# Learning what a FeoA family protein asks of a nanobody, one swap at a time

The target is a FeoA family protein from Archaea.

Target sequence: MKLSELRPGETGVVTKVTGTGAIHRRLLAMGILPGTVIRVARLSPFGDPIEYEIRGVFISLRRSEAEYVEIDRIVPLHLIPAGEKVRIVILDGGMNFIRNMGSIGISPGKIIEIISPCCPMRVRTELGEYYVGRGEAYRIYVR

Starting nanobody: QVQLVESGGGLVQPGRSLRLSCAASGYLLDYFDTAWYRQAPGKQRELVASITSDGSTNYADSVKGRFTISRDNGKNTVYLQMNSLKPEDTAVYYCNVDDNPYWGQGTQVTVSS

Co-folded model of the target and the binder:
Amino acid sequence: MKLSELRPGETGVVTKVTGTGAIHRRLLAMGILPGTVIRVARLSPFGDPIEYEIRGVFISLRRSEAEYVEIDRIVPLHLIPAGEKVRIVILDGGMNFIRNMGSIGISPGKIIEIISPCCPMRVRTELGEYYVGRGEAYRIYVR
Amino acid sequence: QVQLVESGGGLVQPGRSLRLSCAASGYLLDYFDTAWYRQAPGKQRELVASITSDGSTNYADSVKGRFTISRDNGKNTVYLQMNSLKPEDTAVYYCNVDDNPYWGQGTQVTVSS
């Protein structure tokens, strides 16, 4: 789907940046590239431009610019209710964070079940049942 | 940012085979178009093989029929199987996802007798 179709409060991962020339280079220079996690912060009163958040930094794009950004919907783990099964898409952290999550069965492509909601979250992985703290649950993205 | 790690290179005799691996830390590769590139000394980096997120493949003419790109979603890994290796295949091999400006260290492949 296109970034312009993402609703306020929703999150996506950039899968492709389309177009050529100046717009393509501008989007990349703004840090919009494959793997970027982007959230719709709000619409302006007339629905354009749209305010987005990337890692705590707010940027504005016109809908016409956002049309060049292809995304998939993802959800931060802390928002997932009990009883849901989800697939891990992104672990947003350094190598220690990725290694620590992997040691309890949380790695890209794995399916986990939420036993109790945040926070701390209780999850079931292929390796057993574990607690995931608030800080960790904000940096894990699923679908 | 997607960070890719290449492995599996080495020194081999002509006619032998190698399999290269491309892994991503912290990202599910299923969402991305992924490709293998190579760069020989003094030459520009060139596309070798590509695989789209939906599994379509493409190959450079110089490797068609000898090299195979594939994805193992269970291991979150993209492979390049290189058969019938020639001295002309000597290069540093890189994998990357489409439109990502950040390159890994690559893996050296050397084909000599």
């Amino acid at each position: 789907m296109k970034l312009s179709e993402l609703r306020p409060g929703e999150t996506g991962v950039v899968t492709k940046v389309t177009g050529t020339g100046a717009i393509h280079r501008r989007l990349l220079a703004m840090g919009i590239l494959p793997g970027t996690v982007i959230r719709v912060a709000r619409l302006s009163p007339f629905g354009d431009p749209i305010e987005y958040e990337i890692r705590g930094v707010f940027i504005s794009l016109r809908r016409s610019e956002a049309e060049y950004v292809e995304i998939d919907r993802i959800v931060p783990l802390h928002l997932i209710p009990a009883g849901e099964k989800v697939r891990i898409v992104i672990l947003d952290g350094g190598m220690n964070f990725i290694r620590n999550m992997g040691s309890i069965g949380i790695s890209p492509g794995k399916i986990i079940e939420i036993i109790s909601p945040c926070c701390p979250m209780r999850v079931r992985t292929e390796l057993g049942e574990y607690y995931v703290g608030r800080g960790e649950a904000y940096r894990i993205y699923v679908r | 940012q997607v960070q890719l790690v290449e492995s599996g290179g080495g020194l081999v005799q002509p006619g032998r085979s190698l399999r290269l691996s491309c892994a991503a830390s912290g990202y599910l590769l299923d969402y991305f178009d992924t490709a293998w590139y190579r760069q020989a000394p003094g030459k520009q980096r060139e596309l070798v093989a590509s695989i789209t997120s939906d599994g379509s493949t493409n190959y450079a003419d110089s490797v068609k029929g000898r090299f195979t790109i594939s994805r193992d979603n269970g291991k979150n890994t993209v492979y390049l199987q290189m058969n019938s290796l020639k001295p002309e295949d000597t290069a540093v091999y890189y994998c990357n996802v489409d439109d990502n400006p950040y390159w890994g260290q690559g893996t050296q492949v050397t084909v000599s007798s």

Every structure and every effect on binding described here was computed by a structure prediction model, not measured in a laboratory. Residues are numbered sequentially along each chain as shown.

## Step 1: Y31N and Y102R

The first step changed two binder tyrosines. Y31, in CDR1, lay against the target's T15, D72, V89 and R143 and hydrogen-bonded to R143. Y102, in CDR3, rested on the target's loop residue L33.

With both swaps in, the binder ended up far weaker by prediction, so the starting design remained the current lead. The model gave no dependable placement for either new side chain, leaving no contacts to read. One likely factor is that N31 is smaller and more polar than tyrosine, a poor substitute beside V89. The two swaps came together, so the blame can't be divided.

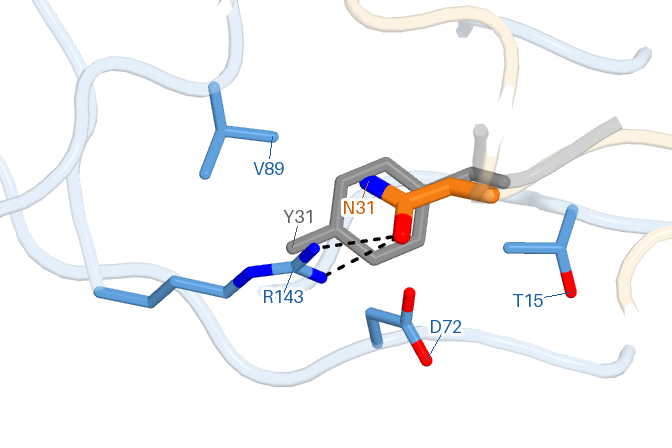
Close-up of Y31N, with the old side chain in gray, the new one in orange and the target's T15, D72, V89 and R143 in blue. Each close-up shows one of several predicted models, with close polar atoms joined by dashes; the discussion ignores those that don't recur across predictions.

## Step 2: P101L

P101 sits in CDR3, where it packed against the target's L33.

The model suggested that P101L left affinity for the target much lower than before, and the lead was unchanged. L101 leaned on the target's P34 instead of L33. Around it, the binder's D98 picked up packing on P34 while D99 lost its own. Y102 gained a hydrogen bond to the backbone of P34, and the backbone of N73 gained one to R87. Those additions evidently did not compensate. Leucine is larger and more flexible than proline, which may have disturbed how this loop settled on the target.

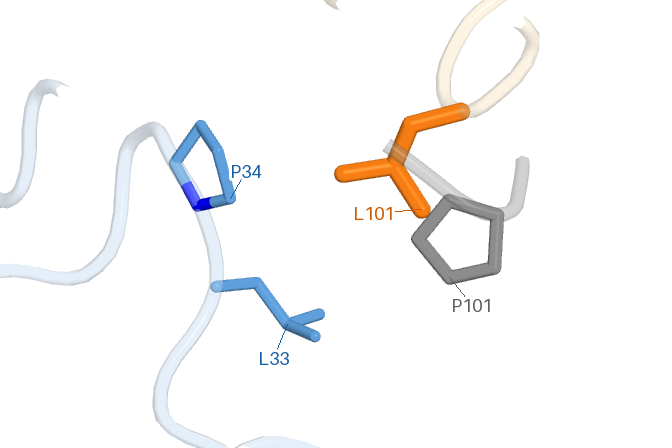
Close-up of P101L beside the target's L33 and P34.

## Step 3: Y27L

Y27, in CDR1, packed on G35 and I90, two residues in the target's strands.

Consider Y27L. Relative to the current lead, the predicted affinity of this binder was neither raised nor lowered to any meaningful degree, and the swap was not carried forward. L27 still packed on I90 but no longer on G35, and the neighboring Y31 lost its contact with T15. The likely reason for the even result is that leucine, like tyrosine, offers I90 a sizeable hydrophobic surface.

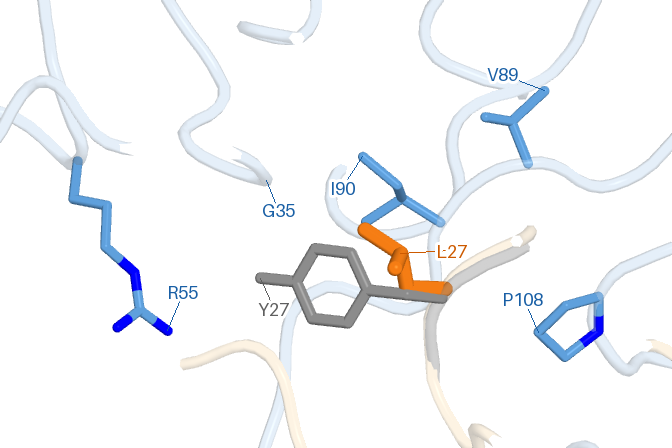
Close-up of Y27L near the target's G35, R55, V89, I90 and P108.

## Step 4: Y31E and F32Y

This step changed two neighbors in CDR1. In the current lead, Y31 packed on the target's T15, D72, V89 and R143 and hydrogen-bonded to R143. F32 packed on T15, P34 and G35.

Against the target, the variant carrying Y31E and F32Y was predicted to perform far worse than the current lead, which stayed in place. Neither new side chain could be positioned with confidence. A charged glutamate is probably a poor match for the hydrophobic surface of V89, though R143 is close by. F32Y only adds a hydroxyl group, but nothing here shows what it did by itself.

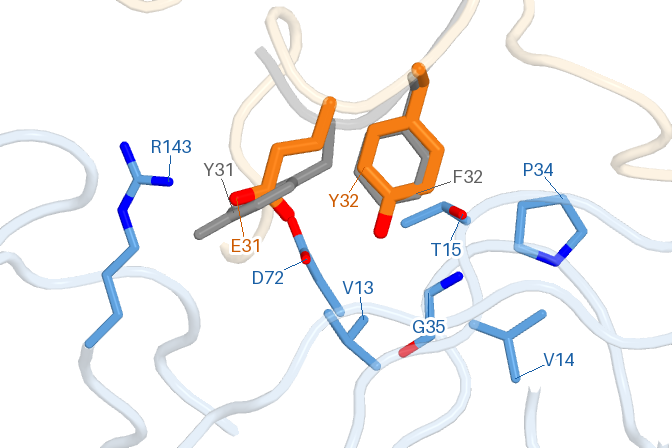
Close-up of Y31E and F32Y, with the variant laid onto the earlier design's pose and the target's V13, V14, T15, P34, G35, D72 and R143 shown.

## Step 5: G26L and L28Q

Both positions belong to CDR1. G26 shared a backbone-to-backbone hydrogen bond with the target's L91. The binder's L28 made a similar bond with V89, while its side chain packed on R87, V89 and P108.

Note on G26L with L28Q: predicted binding went down, and by a large margin. The lead was kept. The modelled interface was too uncertain to say which contacts survived. Glutamine is more polar than leucine, so it probably suits V89 and P108 less well, and leucine brings bulk where glycine had none. Which of these mattered more is unresolved.

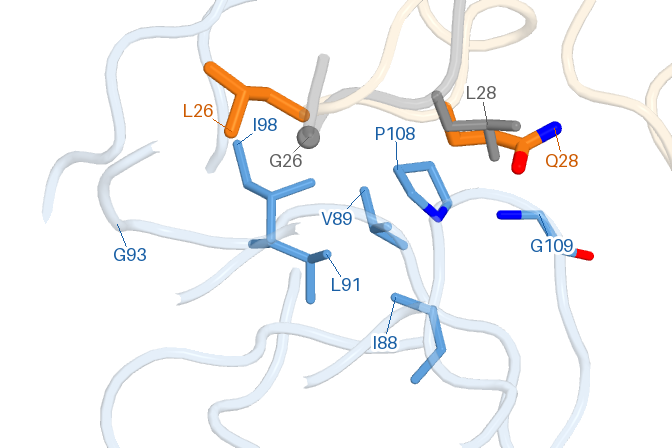
Close-up of G26L and L28Q near the target's I88, V89, L91, G93, I98, P108 and G109.

## Step 6: L28G

Here the binder's L28 was changed alone. As before, it offered a side chain to the target's R87, V89 and P108 and a backbone hydrogen bond to V89.

Swapping in L28G gave what the model predicted to be a weaker binder, so the lead did not change. The backbone bond with V89 survived, but the packing vanished. Elsewhere, S25 gained contact with the target's M95, and Y31 lost its contact with T15. The likely cause is simple: glycine has no side chain to cover that hydrophobic patch, and the backbone bond alone was not enough.

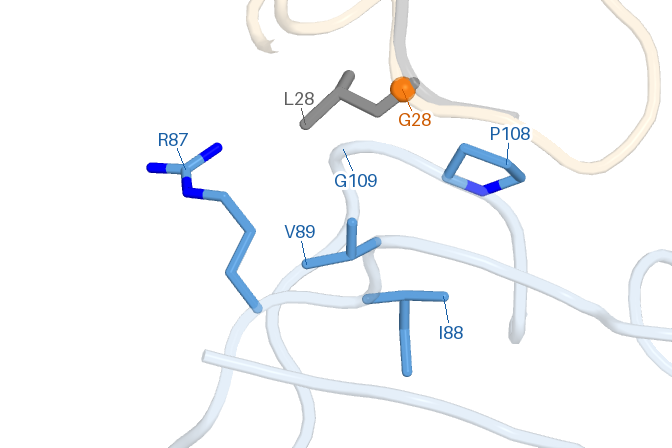
Close-up of L28G beside the target's R87, I88, V89, P108 and G109.

## Step 7: D30F

D30, also in CDR1, formed a salt bridge with the target's R87, pairing a negative charge with a positive one.

The model suggested that D30F left affinity for the target far lower than before, and the lead stood. F30 had no trustworthy placement in the predicted complex. Phenylalanine is hydrophobic and uncharged, so it cannot replace the salt bridge, which probably accounts for at least part of the loss.

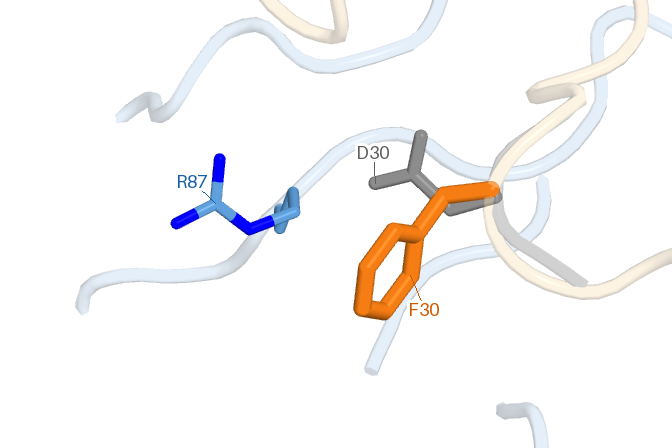
Close-up of D30F near the target's R87.

## Step 8: Y102F

This step returned to Y102 in CDR3, which packed on the target's L33. The swap removes the tyrosine's hydroxyl group and keeps its aromatic ring.

Consider Y102F. Relative to the current lead, the predicted affinity of this binder for the target was raised, and Y102F became part of the new lead. Curiously, F102 made no lasting contact with the target, not even with L33. The contacts at this position therefore don't explain the gain.

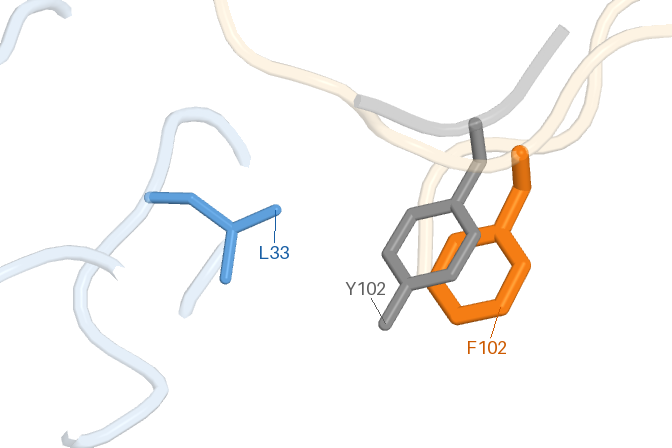
Close-up of Y102F beside the target's L33.

## Step 9: F32V

F32, in CDR1, packed on the target's T15, P34 and G35. This time it was changed without any partner.

Against the target, the F32V variant was predicted to perform far worse than the current lead, so F32 was retained. V32 held on to P34 but lost T15 and G35. The disruption spread: Y31 lost a hydrogen bond to D72, and P101 lost its packing on L33. Valine is smaller than phenylalanine and has no aromatic ring, so it likely left this part of the surface poorly covered.

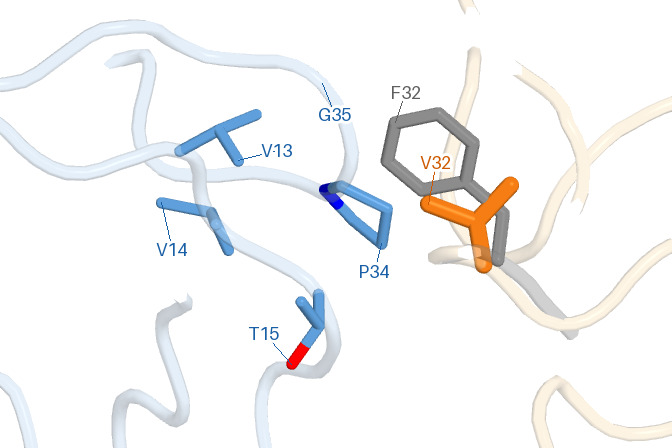
Close-up of F32V near the target's V13, V14, T15, P34 and G35.

## Step 10: L28V and Y31N

Two CDR1 positions changed together. The binder's L28 still packed on the target's R87, V89 and P108 and bonded to V89 through its backbone. In the current lead, Y31 touched V13, T15, D72, V89 and R143, with hydrogen bonds to D72 and R143.

Note on L28V with Y31N: predicted binding went down sharply, and neither swap was kept. No reliable contacts could be assigned to V28 or N31. Both swaps shrink a side chain, and N31 is also polar, so lost hydrophobic cover is a reasonable guess. L28V was not tested separately, so its share is unknown.

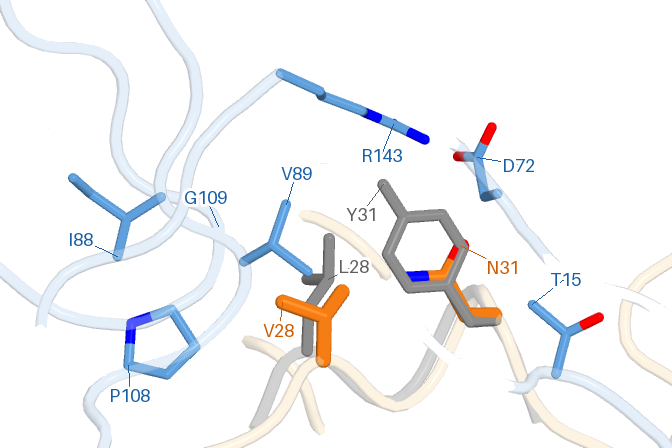
Close-up of L28V and Y31N, with the variant laid onto the earlier design's pose and the target's T15, D72, I88, V89, P108, G109 and R143 shown.

## Step 11: Y27Q

Y27 came up again, still packed on the target's G35 and I90.

With Y27Q swapped in, the binder ended up weaker by prediction, and the lead was unchanged. Q27 kept its contact with I90 but lost G35. Further along CDR1, Y31 gave up its hydrogen bonds to D72 and R143, and D33 lost a salt bridge with the target's K16. Glutamine is polar where leucine, tried earlier, is hydrophobic, which may be why this swap was costly and Y27L was not.

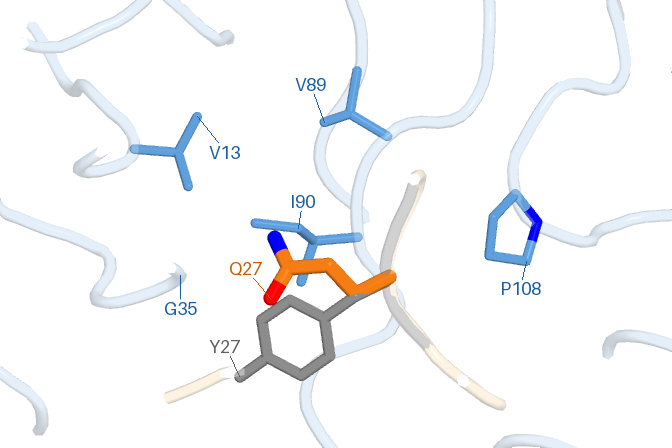
Close-up of Y27Q near the target's V13, G35, V89, I90 and P108.

## Step 12: D99S and P101F

This pair lies in CDR3. In the current lead, D99 hydrogen-bonded to the target's H24 and packed on the target's L28, while P101 packed on L33.

The model suggested that D99S and P101F together left affinity for the target much lower than before, so both were dropped. S99 had no lasting contact with the target. F101 still packed on L33, and Y27 gained a hydrogen bond to the backbone of G35. Serine is shorter than aspartate and lacks its charge, which may explain the contacts lost at 99. The pair alone cannot show how the damage was shared.

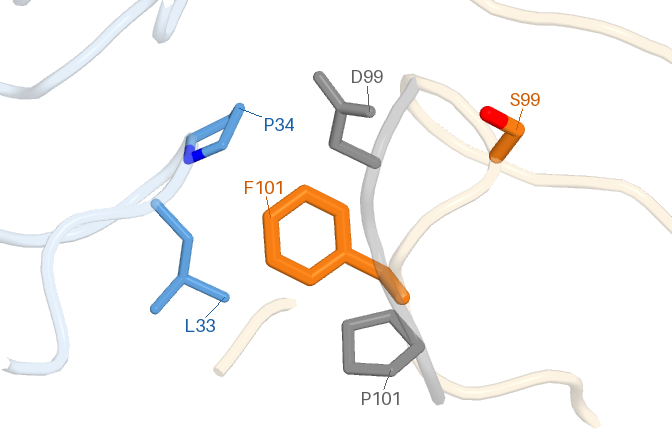
Close-up of D99S and P101F, with the old binder laid onto the new pose and the target's L33 and P34 shown.

## Step 13: D30E and D54E

D30, in CDR1, held its salt bridge with the target's R87. D54, in CDR2, had no steady contact with the target. Both swaps lengthen an acidic side chain and keep its charge.

Consider D30E with D54E. Relative to the current lead, the predicted affinity of this binder for the target was raised, and both swaps were carried forward. E30 kept the salt bridge with R87, and E54 remained without a steady contact. Keeping the negative charge at 30 fits the arginine opposite, but the contacts don't explain the improvement, nor can it be credited to either swap.

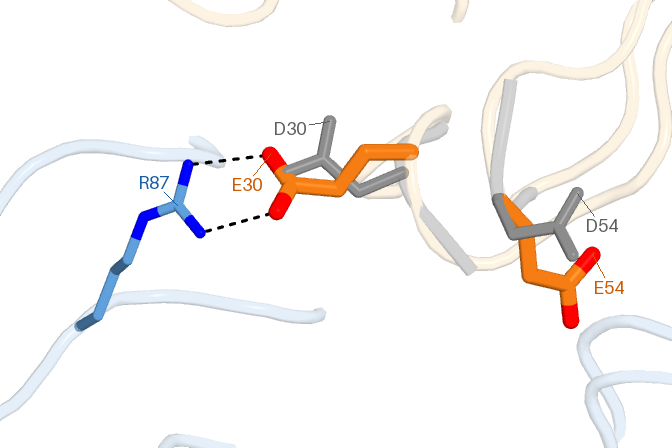
Close-up of D30E, from the step that also made D54E, beside the target's R87.

## Step 14: P101F

P101F was now tried without D99S. P101 still packed on the target's L33.

Against the target, the P101F variant was predicted to perform worse than the current lead, and P101 stayed. F101 lost L33 and only grazed the target's L28. Phenylalanine is much bulkier than proline and may not fit this spot well. The loss was milder than when D99S was also present, which hints that D99 matters too, although the two tests began from different leads.

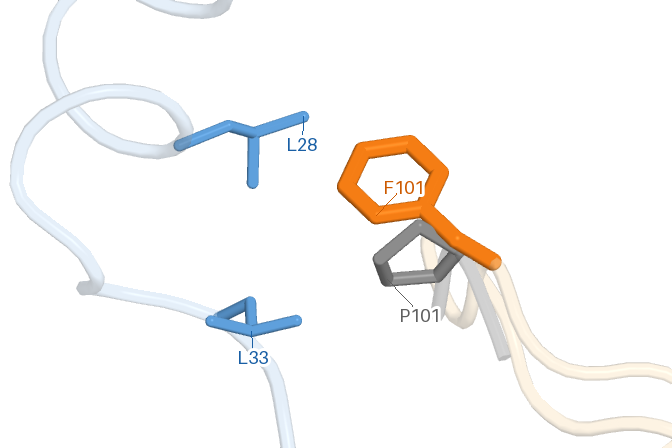
Close-up of P101F near the target's L28 and L33.

## Step 15: L28F

The binder's L28 still packed on the target's R87, V89 and P108, with its backbone bonded to V89.

Note on L28F: predicted binding went down by a wide margin, and the lead held. The model could not place F28 with any assurance. Phenylalanine is hydrophobic too, so polarity is not the problem. Its larger, rigid ring may simply be too big for the space leucine fills.

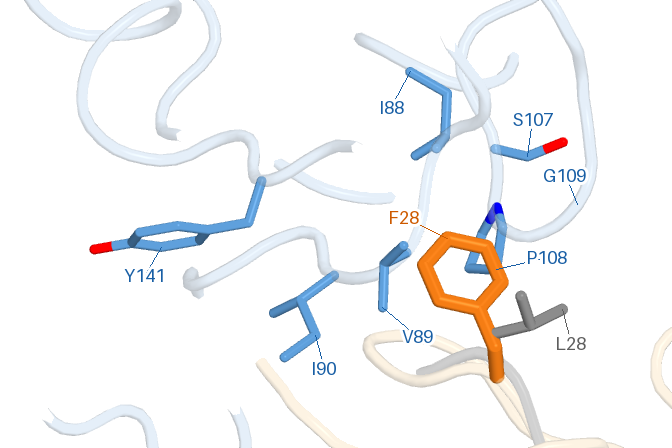
Close-up of L28F, with the variant laid onto the earlier design's pose and the target's I88, V89, I90, S107, P108, G109 and Y141 shown.

## Step 16: L28V and Y31N

This pair had been tried before, but now it was set into a lead that also carried D30E and D54E. The contacts at stake were the same: L28 on the target's R87, V89 and P108, and Y31 on V13, T15, D72, V89 and R143, with hydrogen bonds to the last of these and to D72.

With L28V and Y31N swapped in, the binder again ended up far weaker by prediction, and the lead stayed put. Once more, neither residue had a clear position. The repeat fits the earlier inference of lost hydrophobic cover, but still doesn't separate the two swaps.

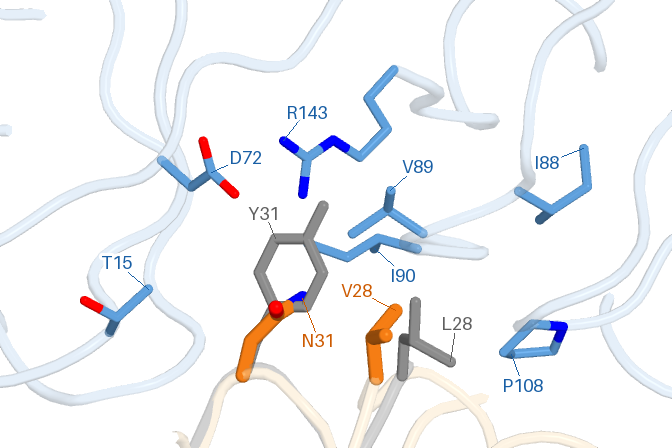
Close-up of L28V and Y31N in the later lead, with the variant laid onto the earlier design's pose and the target's T15, D72, I88, V89, I90, P108 and R143 shown.

## Step 17: F32T

F32 continued to pack on the target's T15, P34 and G35.

The model suggested that F32T left affinity for the target far lower than before, so the lead kept its phenylalanine. T32 had no dependable position. Threonine is small and partly polar, and probably cannot replace the broad hydrophobic face of the aromatic ring. F32V, also small, had suffered a similarly large predicted loss.

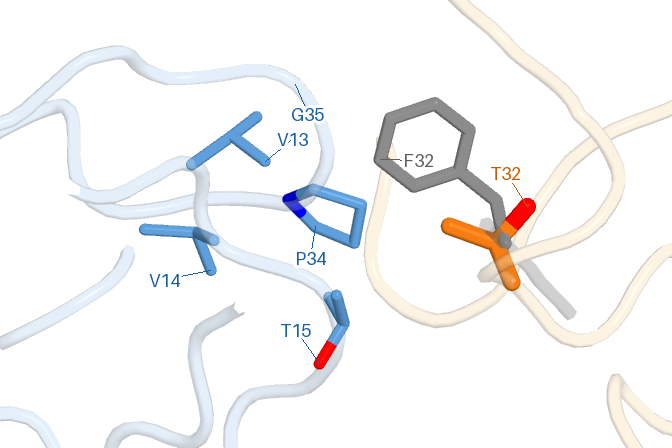
Close-up of F32T near the target's V13, V14, T15, P34 and G35.

## Step 18: Y31I

Y31 packed on the target's V13, T15, D72, V89 and R143 and hydrogen-bonded to D72 and R143. Isoleucine can make no such side-chain hydrogen bonds, but it is hydrophobic.

Consider Y31I. Relative to the current lead, the predicted affinity of this binder for the target was raised, and the swap was carried forward. I31 kept V13, T15 and V89 and let go of D72 and R143. In CDR3, V97 gained packing on P34, and D99 traded its contact with the target's L28 for a hydrogen bond to the backbone of V17. Hydrophobic contact probably matters more at 31 than tyrosine's hydrogen bonds.

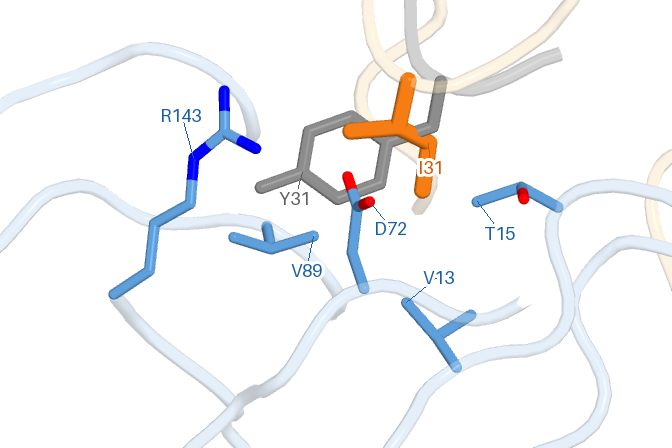
Close-up of Y31I beside the target's V13, T15, D72, V89 and R143.

## The final design

The last lead was also the best design overall. It combines Y102F, D30E, D54E and Y31I, and is predicted to bind far better than the starting nanobody, with a confidently modelled interface.

Final nanobody: QVQLVESGGGLVQPGRSLRLSCAASGYLLEIFDTAWYRQAPGKQRELVASITSEGSTNYADSVKGRFTISRDNGKNTVYLQMNSLKPEDTAVYYCNVDDNPFWGQGTQVTVSS

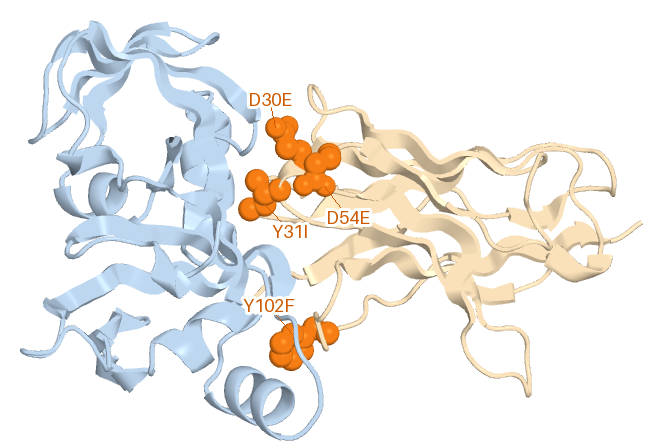
The whole final complex, with the target in pale blue, the binder in pale orange and the side chains that differ from the start as orange spheres.

## What this target wants from a binder

The predictions favor a CDR1 that does most of the work, with CDR3 in support.

At 28, they favor leucine: glycine was too little, phenylalanine apparently too much, and valine and glutamine failed only in company. At 32, they favor phenylalanine over the smaller valine and threonine, while tyrosine remains unresolved. Position 31 looks best with a hydrophobic side chain such as isoleucine; asparagine and glutamate did badly, though always alongside another swap. Position 27 accepts tyrosine or leucine, but glutamine was predicted to cost affinity.

Charge matters at 30, where an acid faces the target's R87. Aspartate and glutamate both formed that salt bridge, and phenylalanine was strongly disfavored. In the final model, E30 also pairs with R143, and D33 with K16, though D33 was never varied.

In CDR3, the predictions favor proline at 101 over leucine or phenylalanine. Keeping D99 looks prudent, though its only swap came with another. Phenylalanine at 102 was favored for reasons the contacts don't reveal.

What to avoid, then, is polar or undersized side chains on the hydrophobic CDR1 surface, excess bulk at 28 and 101, and losing the acid at 30.